A histidine, with a lysine and an arginine close by, marks the binding site on this target, a DNA-binding MarR family transcriptional regulator from Rhodothalassium salexigens. The binder is a helical miniprotein of 75 residues. Every structure and binding outcome here is computed, not measured.

Target sequence: MAIDSPFGGRPRPAHASLFLRDDALRRGSAGVIDAARLILADMDAVLDAEGLNRSHRDVLALIAADPGLSMGALQARLPLSKQNVHRLTATLLERELIRQEAGRDDRRRRLFYLTEAGEALDRRLFDAVRGRVKQAYRQAGPEAVNGFWLVVEALAAGGR

Starting binder: SLSSMFSYFSSQYEKIMKIEDDEELDRAFESFSKLYSKVTSAVDEYDDEDDDEVLFGLLDIATQFADVKEKLRNQ

Here is the predicted structure of the unmutated complex.
């Protein structure tokens, strides 16, 4: 029993590393996947009304976060073929949700920006998920939300 | 060839953007829409996935098609 004291004893590293055990890692990774699935589903009605799919949403969101994003940067951030990324981007251009400009130093390089309509769609997509995220943040509290941001950023490292 | 198709698409785009008569514009748009579908289908069947000229051509005709649709909305 003395060995189990939280204040005494040298061998406490197992307690200190419980968040790195397989069950904790499985819980966290599965939870992120399940939460993402629900958040994406919240946007489906908005996307369907626009005749768009989740891959179009992914392109739109990347451009919204990074105005002037190049085609090469889009391709690097999406697990899709070069042809598929171009096809998704062409649909957004044709729908006037984004616009393209030639690169300053290389006219063949294309830089993408949201149009006014693209910004409105981005807002509608966020509005579709706002309630779920807000309620989750209220239930968890500010310390948990800050920890959540740190974990999400760490998971995304090298992917942004 | 796809290069010829892109060139033809751009020439038809230039012509349709100059049309002032509403009935003529509607007829031209029907043909132009079919042309857009034909060119995009040809791009989908093209076997060189890394041909930048073809891929950027796709982006350019998408932008041109959007311009024509805006013109129709303004008639």
């Amino acid at each position: 029993m003395a060995i189990d004291s939280p204040f005494g004893g040298r061998p406490r590293p197992a307690h200190a590393s419980l968040f790195l055990r397989d069950d904790a890692l499985r819980r966290g990774s599965a939870g992120v996947i399940d939460a993402a699935r629900l958040i994406l589903a919240d946007m489906d009605a908005v996307l369907d009304a626009e005749g768009l799919n989740r891959s179009h949403r992914d392109v739109l969101a990347l451009i919204a976060a990074d105005p002037g994003l190049s085609m090469g940067a889009l391709q690097a951030r999406l697990p899709l073929s070069k042809q598929n990324v171009h096809r998704l981007t062409a649909t957004l251009l044709e729908r006037e949700l984004i616009r393209q400009e030639a690169g300053r130093d290389d006219r063949r390089r294309r830089l993408f920006y949201l149009t006014e309509a693209g910004e409105a769609l981005d807002r509608r997509l966020f509005d579709a998920v706002r309630g779920r995220v807000k309620q989750a943040y209220r239930q968890a509290g500010p310390e948990a939300v800050n920890g959540f941001w740190l974990v999400v950023e760490a998971l995304a490292a090298g992917g942004r | 060839s796809l290069s010829s198709m892109f060139s033809y698409f751009s020439s038809q785009y230039e012509k349709i953007m100059k049309i002032e008569d509403d009935e003529e514009l509607d007829r031209a748009f029907e043909s132009f829409s079919k042309l857009y579908s034909k060119v995009t289908s040809a791009v989908d069947e093209y076997d060189d996935e890394d041909d930048d000229e073809v891929l950027f051509g796709l982006l350019d005709i998408a932008t041109q098609f959007a311009d024509v649709k805006e013109k129709l909305r303004n008639q």

Each candidate carries swaps in the binder and is compared with the parent, the best design so far.

Problem. Binder A62, on helix 3, rests against target A90 and E94, and F65 also touches E94. What do A62H and F65R do?

Solution. Predicted binding is much weaker, and no reliable pose emerges. Histidine may be too large for the space alanine fills, though F65R could share the blame.

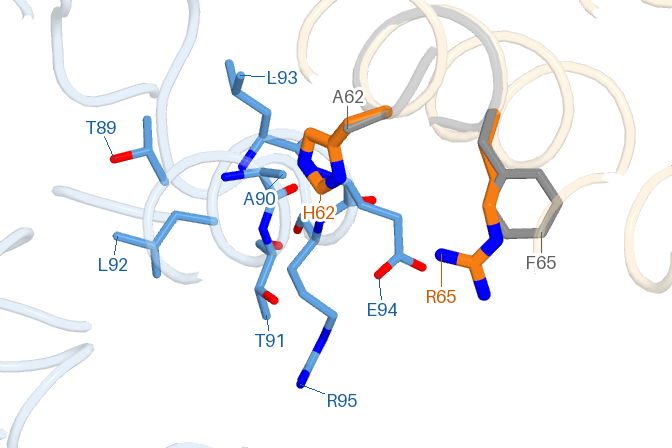
A62H and F65R overlaid on the parent's pose near target A90 and E94, with old side chains gray, new ones orange and target residues blue. These views use one predicted model apiece and draw its polar contacts as dashes; some don't hold up in repeat predictions, and the text doesn't count them.

Problem. Along helix 3, L55 touches target K82, Q83 and H86, A62 meets A90 and E94, and T63 hydrogen-bonds to Q100. How do L55V, A62R and T63M fare?

Solution. The calculation strongly disfavors them and cannot place the binder with confidence. Arginine may crowd position 62, and methionine lacks threonine's hydrogen-bonding hydroxyl.

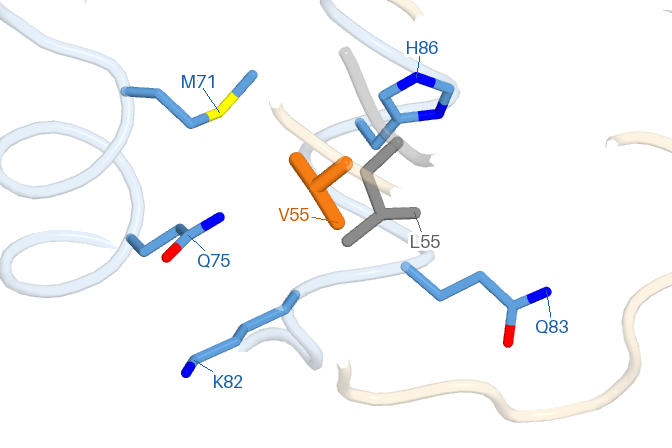
L55V beside target K82, Q83 and H86.

Problem. V43 on helix 2 grazes target Q83, while F56 on helix 3 lies against M71, H86 and R110. What follows from V43E and F56E?

Solution. Predicted binding is stronger, and this candidate becomes the parent. E56 hydrogen-bonds to target H86 and forms both a salt bridge and a backbone hydrogen bond with R110. E43 has no lasting contact. Elsewhere, binder F29 gains packing and D44 loses its salt bridge to target R87. An acid probably suits the polar, positive H86 and R110 patch, although neither swap is tested alone.

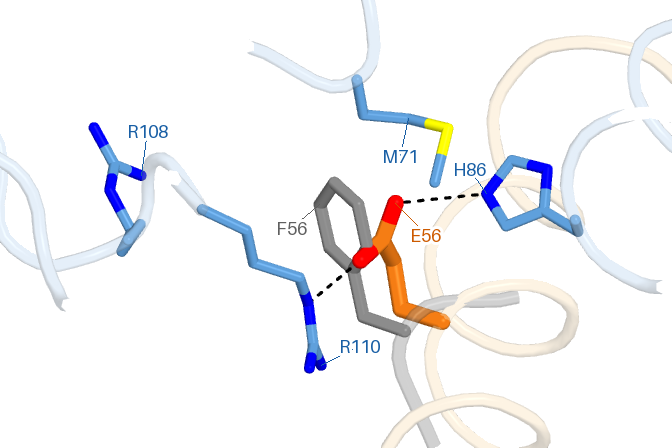
F56E among target M71, H86, R108 and R110.

Problem. L55 contacts target K82, Q83 and H86, T63 bonds to Q100, and R73, farther along helix 3, pairs with E96. What is the effect of L55I, T63D and R73K?

Solution. The predicted effect is strongly negative, with no dependable pose. Isoleucine and aspartate both form helices less readily than leucine does, and lysine may pair differently from arginine, but the cause is unresolved.

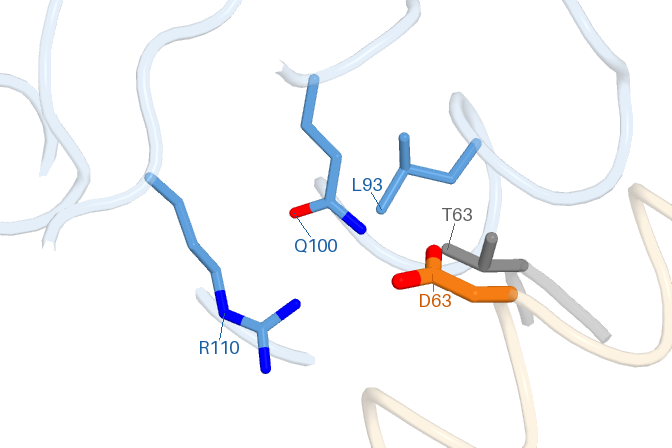
T63D overlaid on the parent's pose near target L93, Q100 and R110.

Problem. M5 on helix 1 has no regular partner, D26 on helix 2 sits near the like-charged target E94, and E56 engages H86 and R110. What about M5Q, D26E and E56F?

Solution. The modelled interaction gets much weaker, and the pose becomes uncertain. Restoring phenylalanine removes the acid that paired with target R110. That is a plausible cost, but the starting binder docks with F56, so the other swaps may matter too.

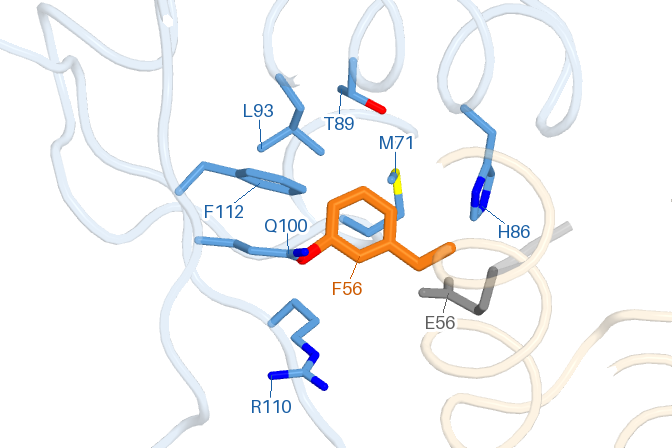
E56F near target M71, H86 and R110.

Problem. Y36 on helix 2 touches target Q83 and R87 and hydrogen-bonds to the Q83 backbone. L58 on helix 3 rests on R87 and A90. How do Y36L and L58Q compare?

Solution. They are heavily disfavored by the calculation, which finds no convincing pose. Leucine cannot supply tyrosine's hydrogen bond, and glutamine makes a hydrophobic contact polar. Either could be responsible.

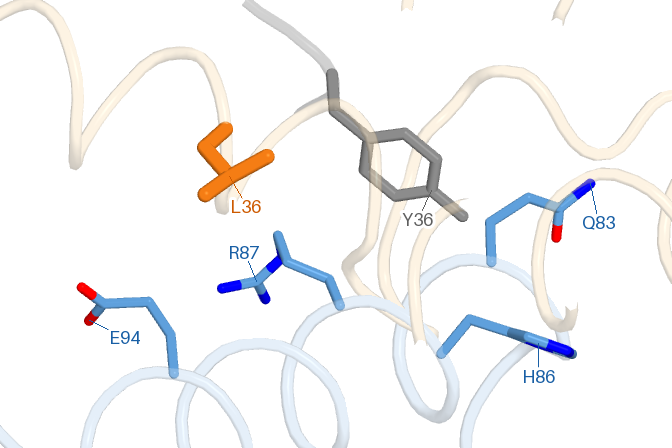
Y36L overlaid on the parent's pose near target Q83, R87 and E94.

Problem. D26 lies near target E94, and E56 bonds to H86 and R110. What happens with D26F and E56Q?

Solution. Predicted binding is weaker. F26 finds no stable partner. Q56 still touches target R110 and now hydrogen-bonds to Q100, but the salt bridge and the H86 bond are gone. Since glutamine has nearly glutamate's shape, lost charge is a likely cause, though binder F29 and E30 also lose contacts.

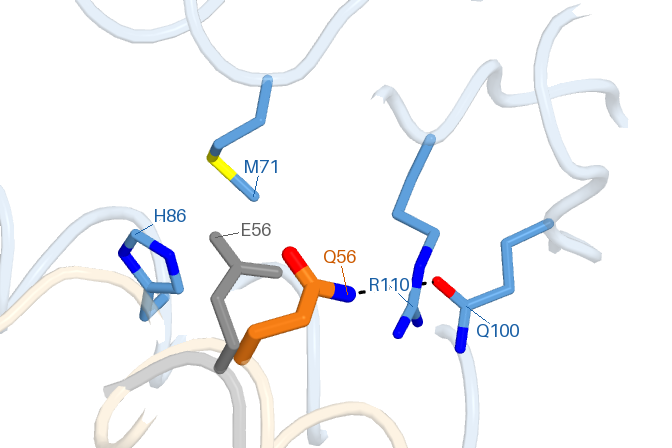
E56Q among target H86, Q100 and R110.

Problem. F29 on helix 2 lies against target A90 and E94, and L58 against R87 and A90. What do F29N and L58M bring?

Solution. The predicted effect is positive, making this the new parent. N29 has no persistent contact, and M58 only brushes target A90, so their own contacts do not explain the gain. A shift of helix 2 may help: binder Y36 now touches target E94, E43 gains a backbone hydrogen bond with R87, and D26 no longer sits close to E94.

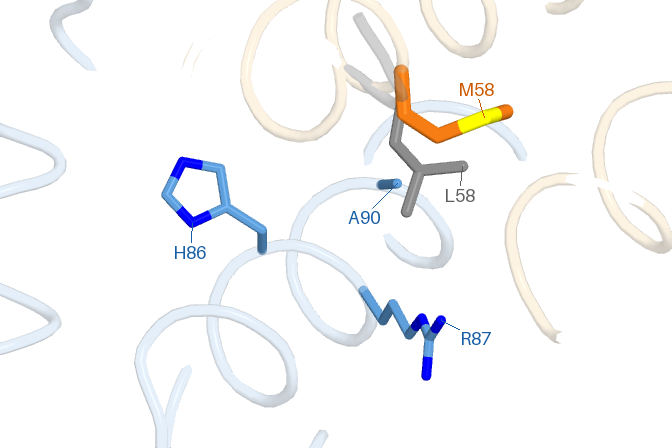
L58M beside target H86, R87 and A90.

Problem. On helix 3, D52 forms a salt bridge with target K82, and F65 leans on E94. What comes of D52S and F65D?

Solution. The modelled interaction gets far weaker, leaving no trustworthy pose. Serine gives up a charge pair, while aspartate brings negative charge toward target E94. Both plausibly hurt.

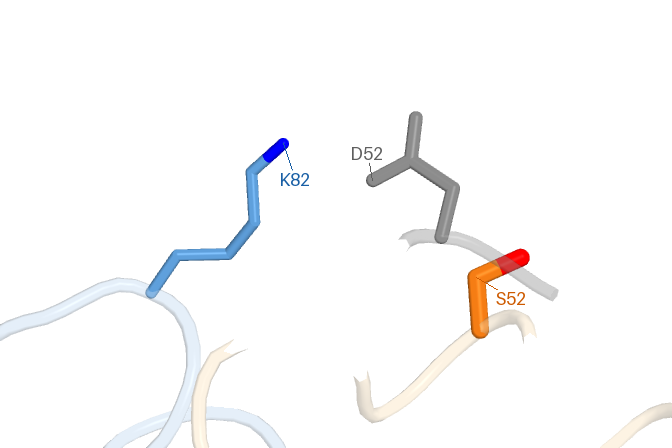
D52S overlaid on the parent's pose beside target K82.

Problem. E56 bonds to target H86 and R110, and R73 pairs with E96. How does a candidate with E56Q and R73L do?

Solution. Its predicted binding is much weaker, and its placement is unreliable. Each swap removes a charge used in a salt bridge. The drop exceeds that of the earlier E56Q candidate, hinting that R73 matters, although the parents differ.

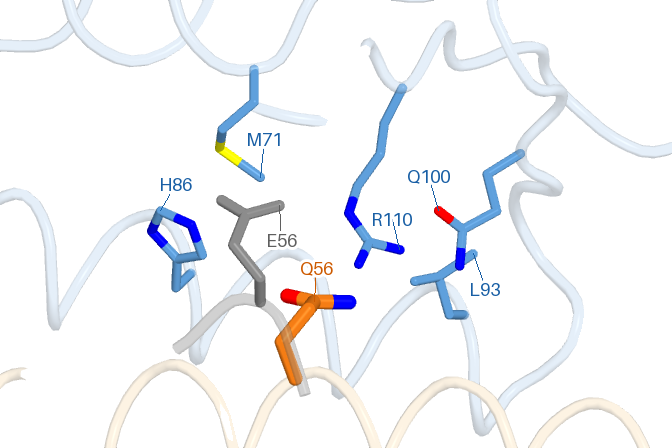
E56Q overlaid on the parent's pose near target H86, Q100 and R110.

Problem. D44 on helix 2 has a salt bridge and a backbone hydrogen bond with target R87. L55 touches K82, Q83 and H86, and M58 skims A90. What do D44N, L55N and M58L change?

Solution. The calculation favors this candidate, which takes over as parent. N44 keeps the backbone bond without the salt bridge, N55 touches only target H86, and L58 again nestles against R87 and A90. Binder E70 also ceases to sit near the like-charged target E96. Restored leucine packing may contribute, but credit cannot be divided among the swaps.

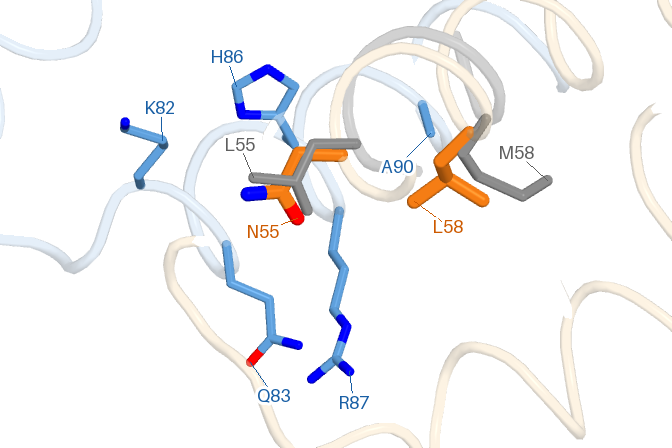
L55N and M58L near target K82, Q83, H86, R87 and A90.

Problem. Y46, in the loop before helix 3, makes backbone hydrogen bonds with target Q83 and R87, while E56 engages H86 and R110. What results from Y46W and E56D?

Solution. Here the predicted effect is strongly negative. W46 merely grazes target Q83, and binder E43 and N44 lose their backbone bonds with R87. D56 keeps the R110 salt bridge but not the H86 bond. Aspartate may be too short to reach both, and tryptophan may displace the loop.

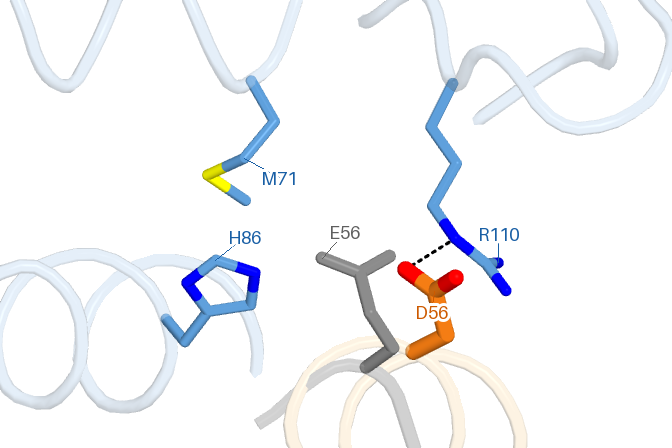
E56D near target M71, H86 and R110.

Problem. L59 on helix 3 sits among target M71, H86, T89, A90, L93 and R110, near where E56 bonds to H86 and R110. How do E56Y and L59Y fare?

Solution. Predicted binding is far weaker, with no well-defined pose. Tyrosine probably overfills the largely hydrophobic pocket that holds L59, and position 56 loses its charge as well.

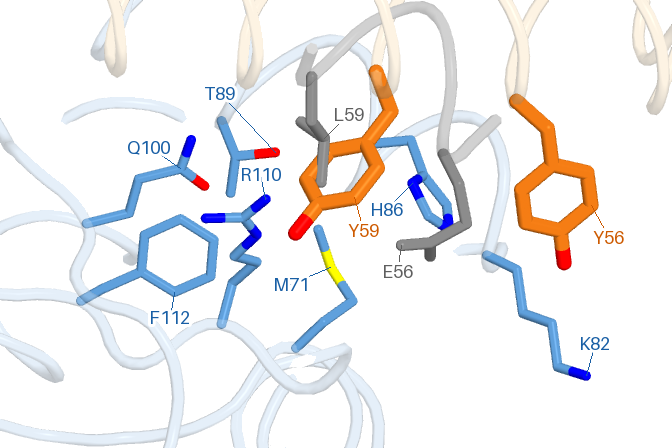
L59Y and E56Y near target M71, H86, T89, R110 and F112.

Problem. On helix 3, D52 pairs with target K82, D60 with R110, and K69 with E94, whose backbone it also hydrogen-bonds. What do D52P, D60N and K69L do?

Solution. The calculation strongly disfavors them and settles on no clear pose. Every swap removes a paired charge, and proline may also distort the helix.

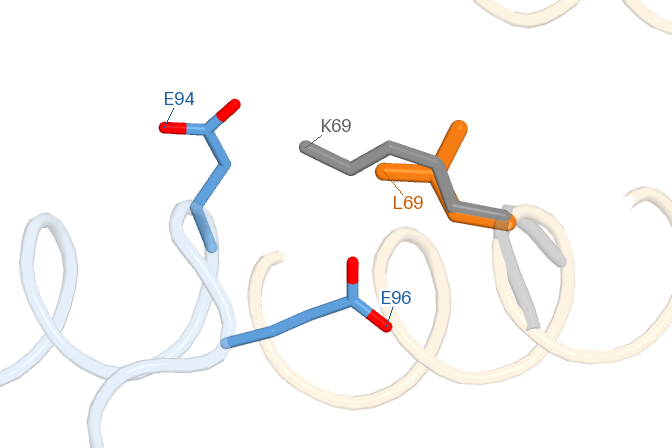
K69L overlaid on the parent's pose near target E94 and E96.

Problem. M5 on helix 1 and K38 on helix 2 have no consistent target contact, while N55 touches target H86. What follows from M5Q, K38E and N55Y?

Solution. The modelled interaction gets weaker. Q5 and E38 remain without partners, Y55 spreads across target K82, Q83 and H86, and binder E49 loses contact with Q83. The ring may nudge the nearby loop, or the other swaps may affect the fold. Broader contact does not guarantee a better prediction.

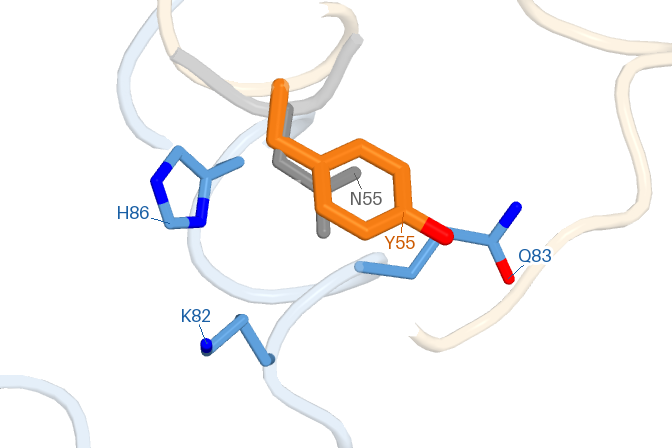
N55Y beside target K82, Q83 and H86.

Problem. D48, in the loop, lightly touches target Q83, and A62 rests on A90. What is the outcome of D48L and A62Y?

Solution. The predicted effect is sharply negative, and no credible pose remains. Histidine, arginine and tyrosine at 62 all accompany large drops, suggesting little room there, though each comes with other swaps.

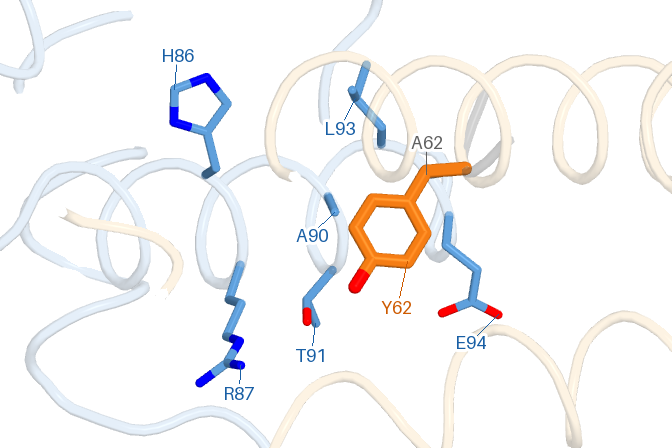
A62Y overlaid on the parent's pose near target A90, L93 and E94.

The best design overall is the candidate made with D44N, L55N and M58L. It differs from the start by F29N, V43E, D44N, L55N and F56E. Its predicted binding is much stronger than the start's, and its interface is modelled with confidence.

Final binder: SLSSMFSYFSSQYEKIMKIEDDEELDRANESFSKLYSKVTSAENEYDDEDDDEVNEGLLDIATQFADVKEKLRNQ

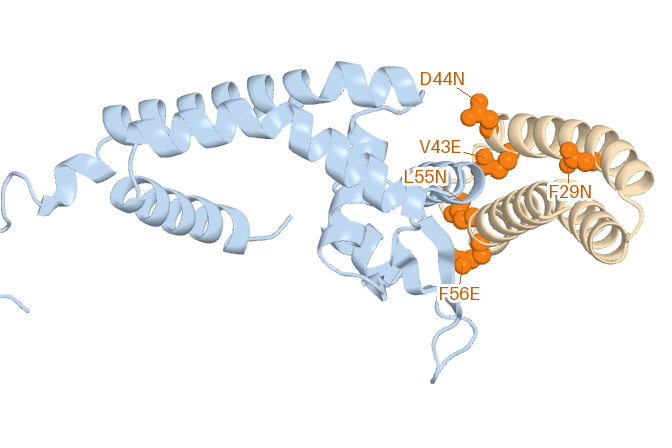
The final complex, with the target pale blue, the binder pale orange and side chains that differ from the start as orange spheres.

For this target, the predictions favor an interface carried mainly by binder helix 3, with a compact hydrophobic center: leucine at 59 in the pocket around target M71, T89 and L93, leucine at 58 against R87 and A90, and alanine at 62. Around it they favor matched charges, with glutamate at 56 reaching target H86 and R110, aspartates at 52 and 60 facing K82 and R110, and K69 and R73 facing E94 and E96.

Binder N55 rests on target H86, T63 bonds to Q100, and Y36 and F65 lie against E94. Binder E43, N44 and Y46 add backbone hydrogen bonds with target R87, and E43 a salt bridge. Because swaps always come in groups, each preference is an inference, but the predictions argue against bulk at 59 or 62, a neutral or shorter side chain at 56, an acid at 65, and stripping the paired charges from helix 3.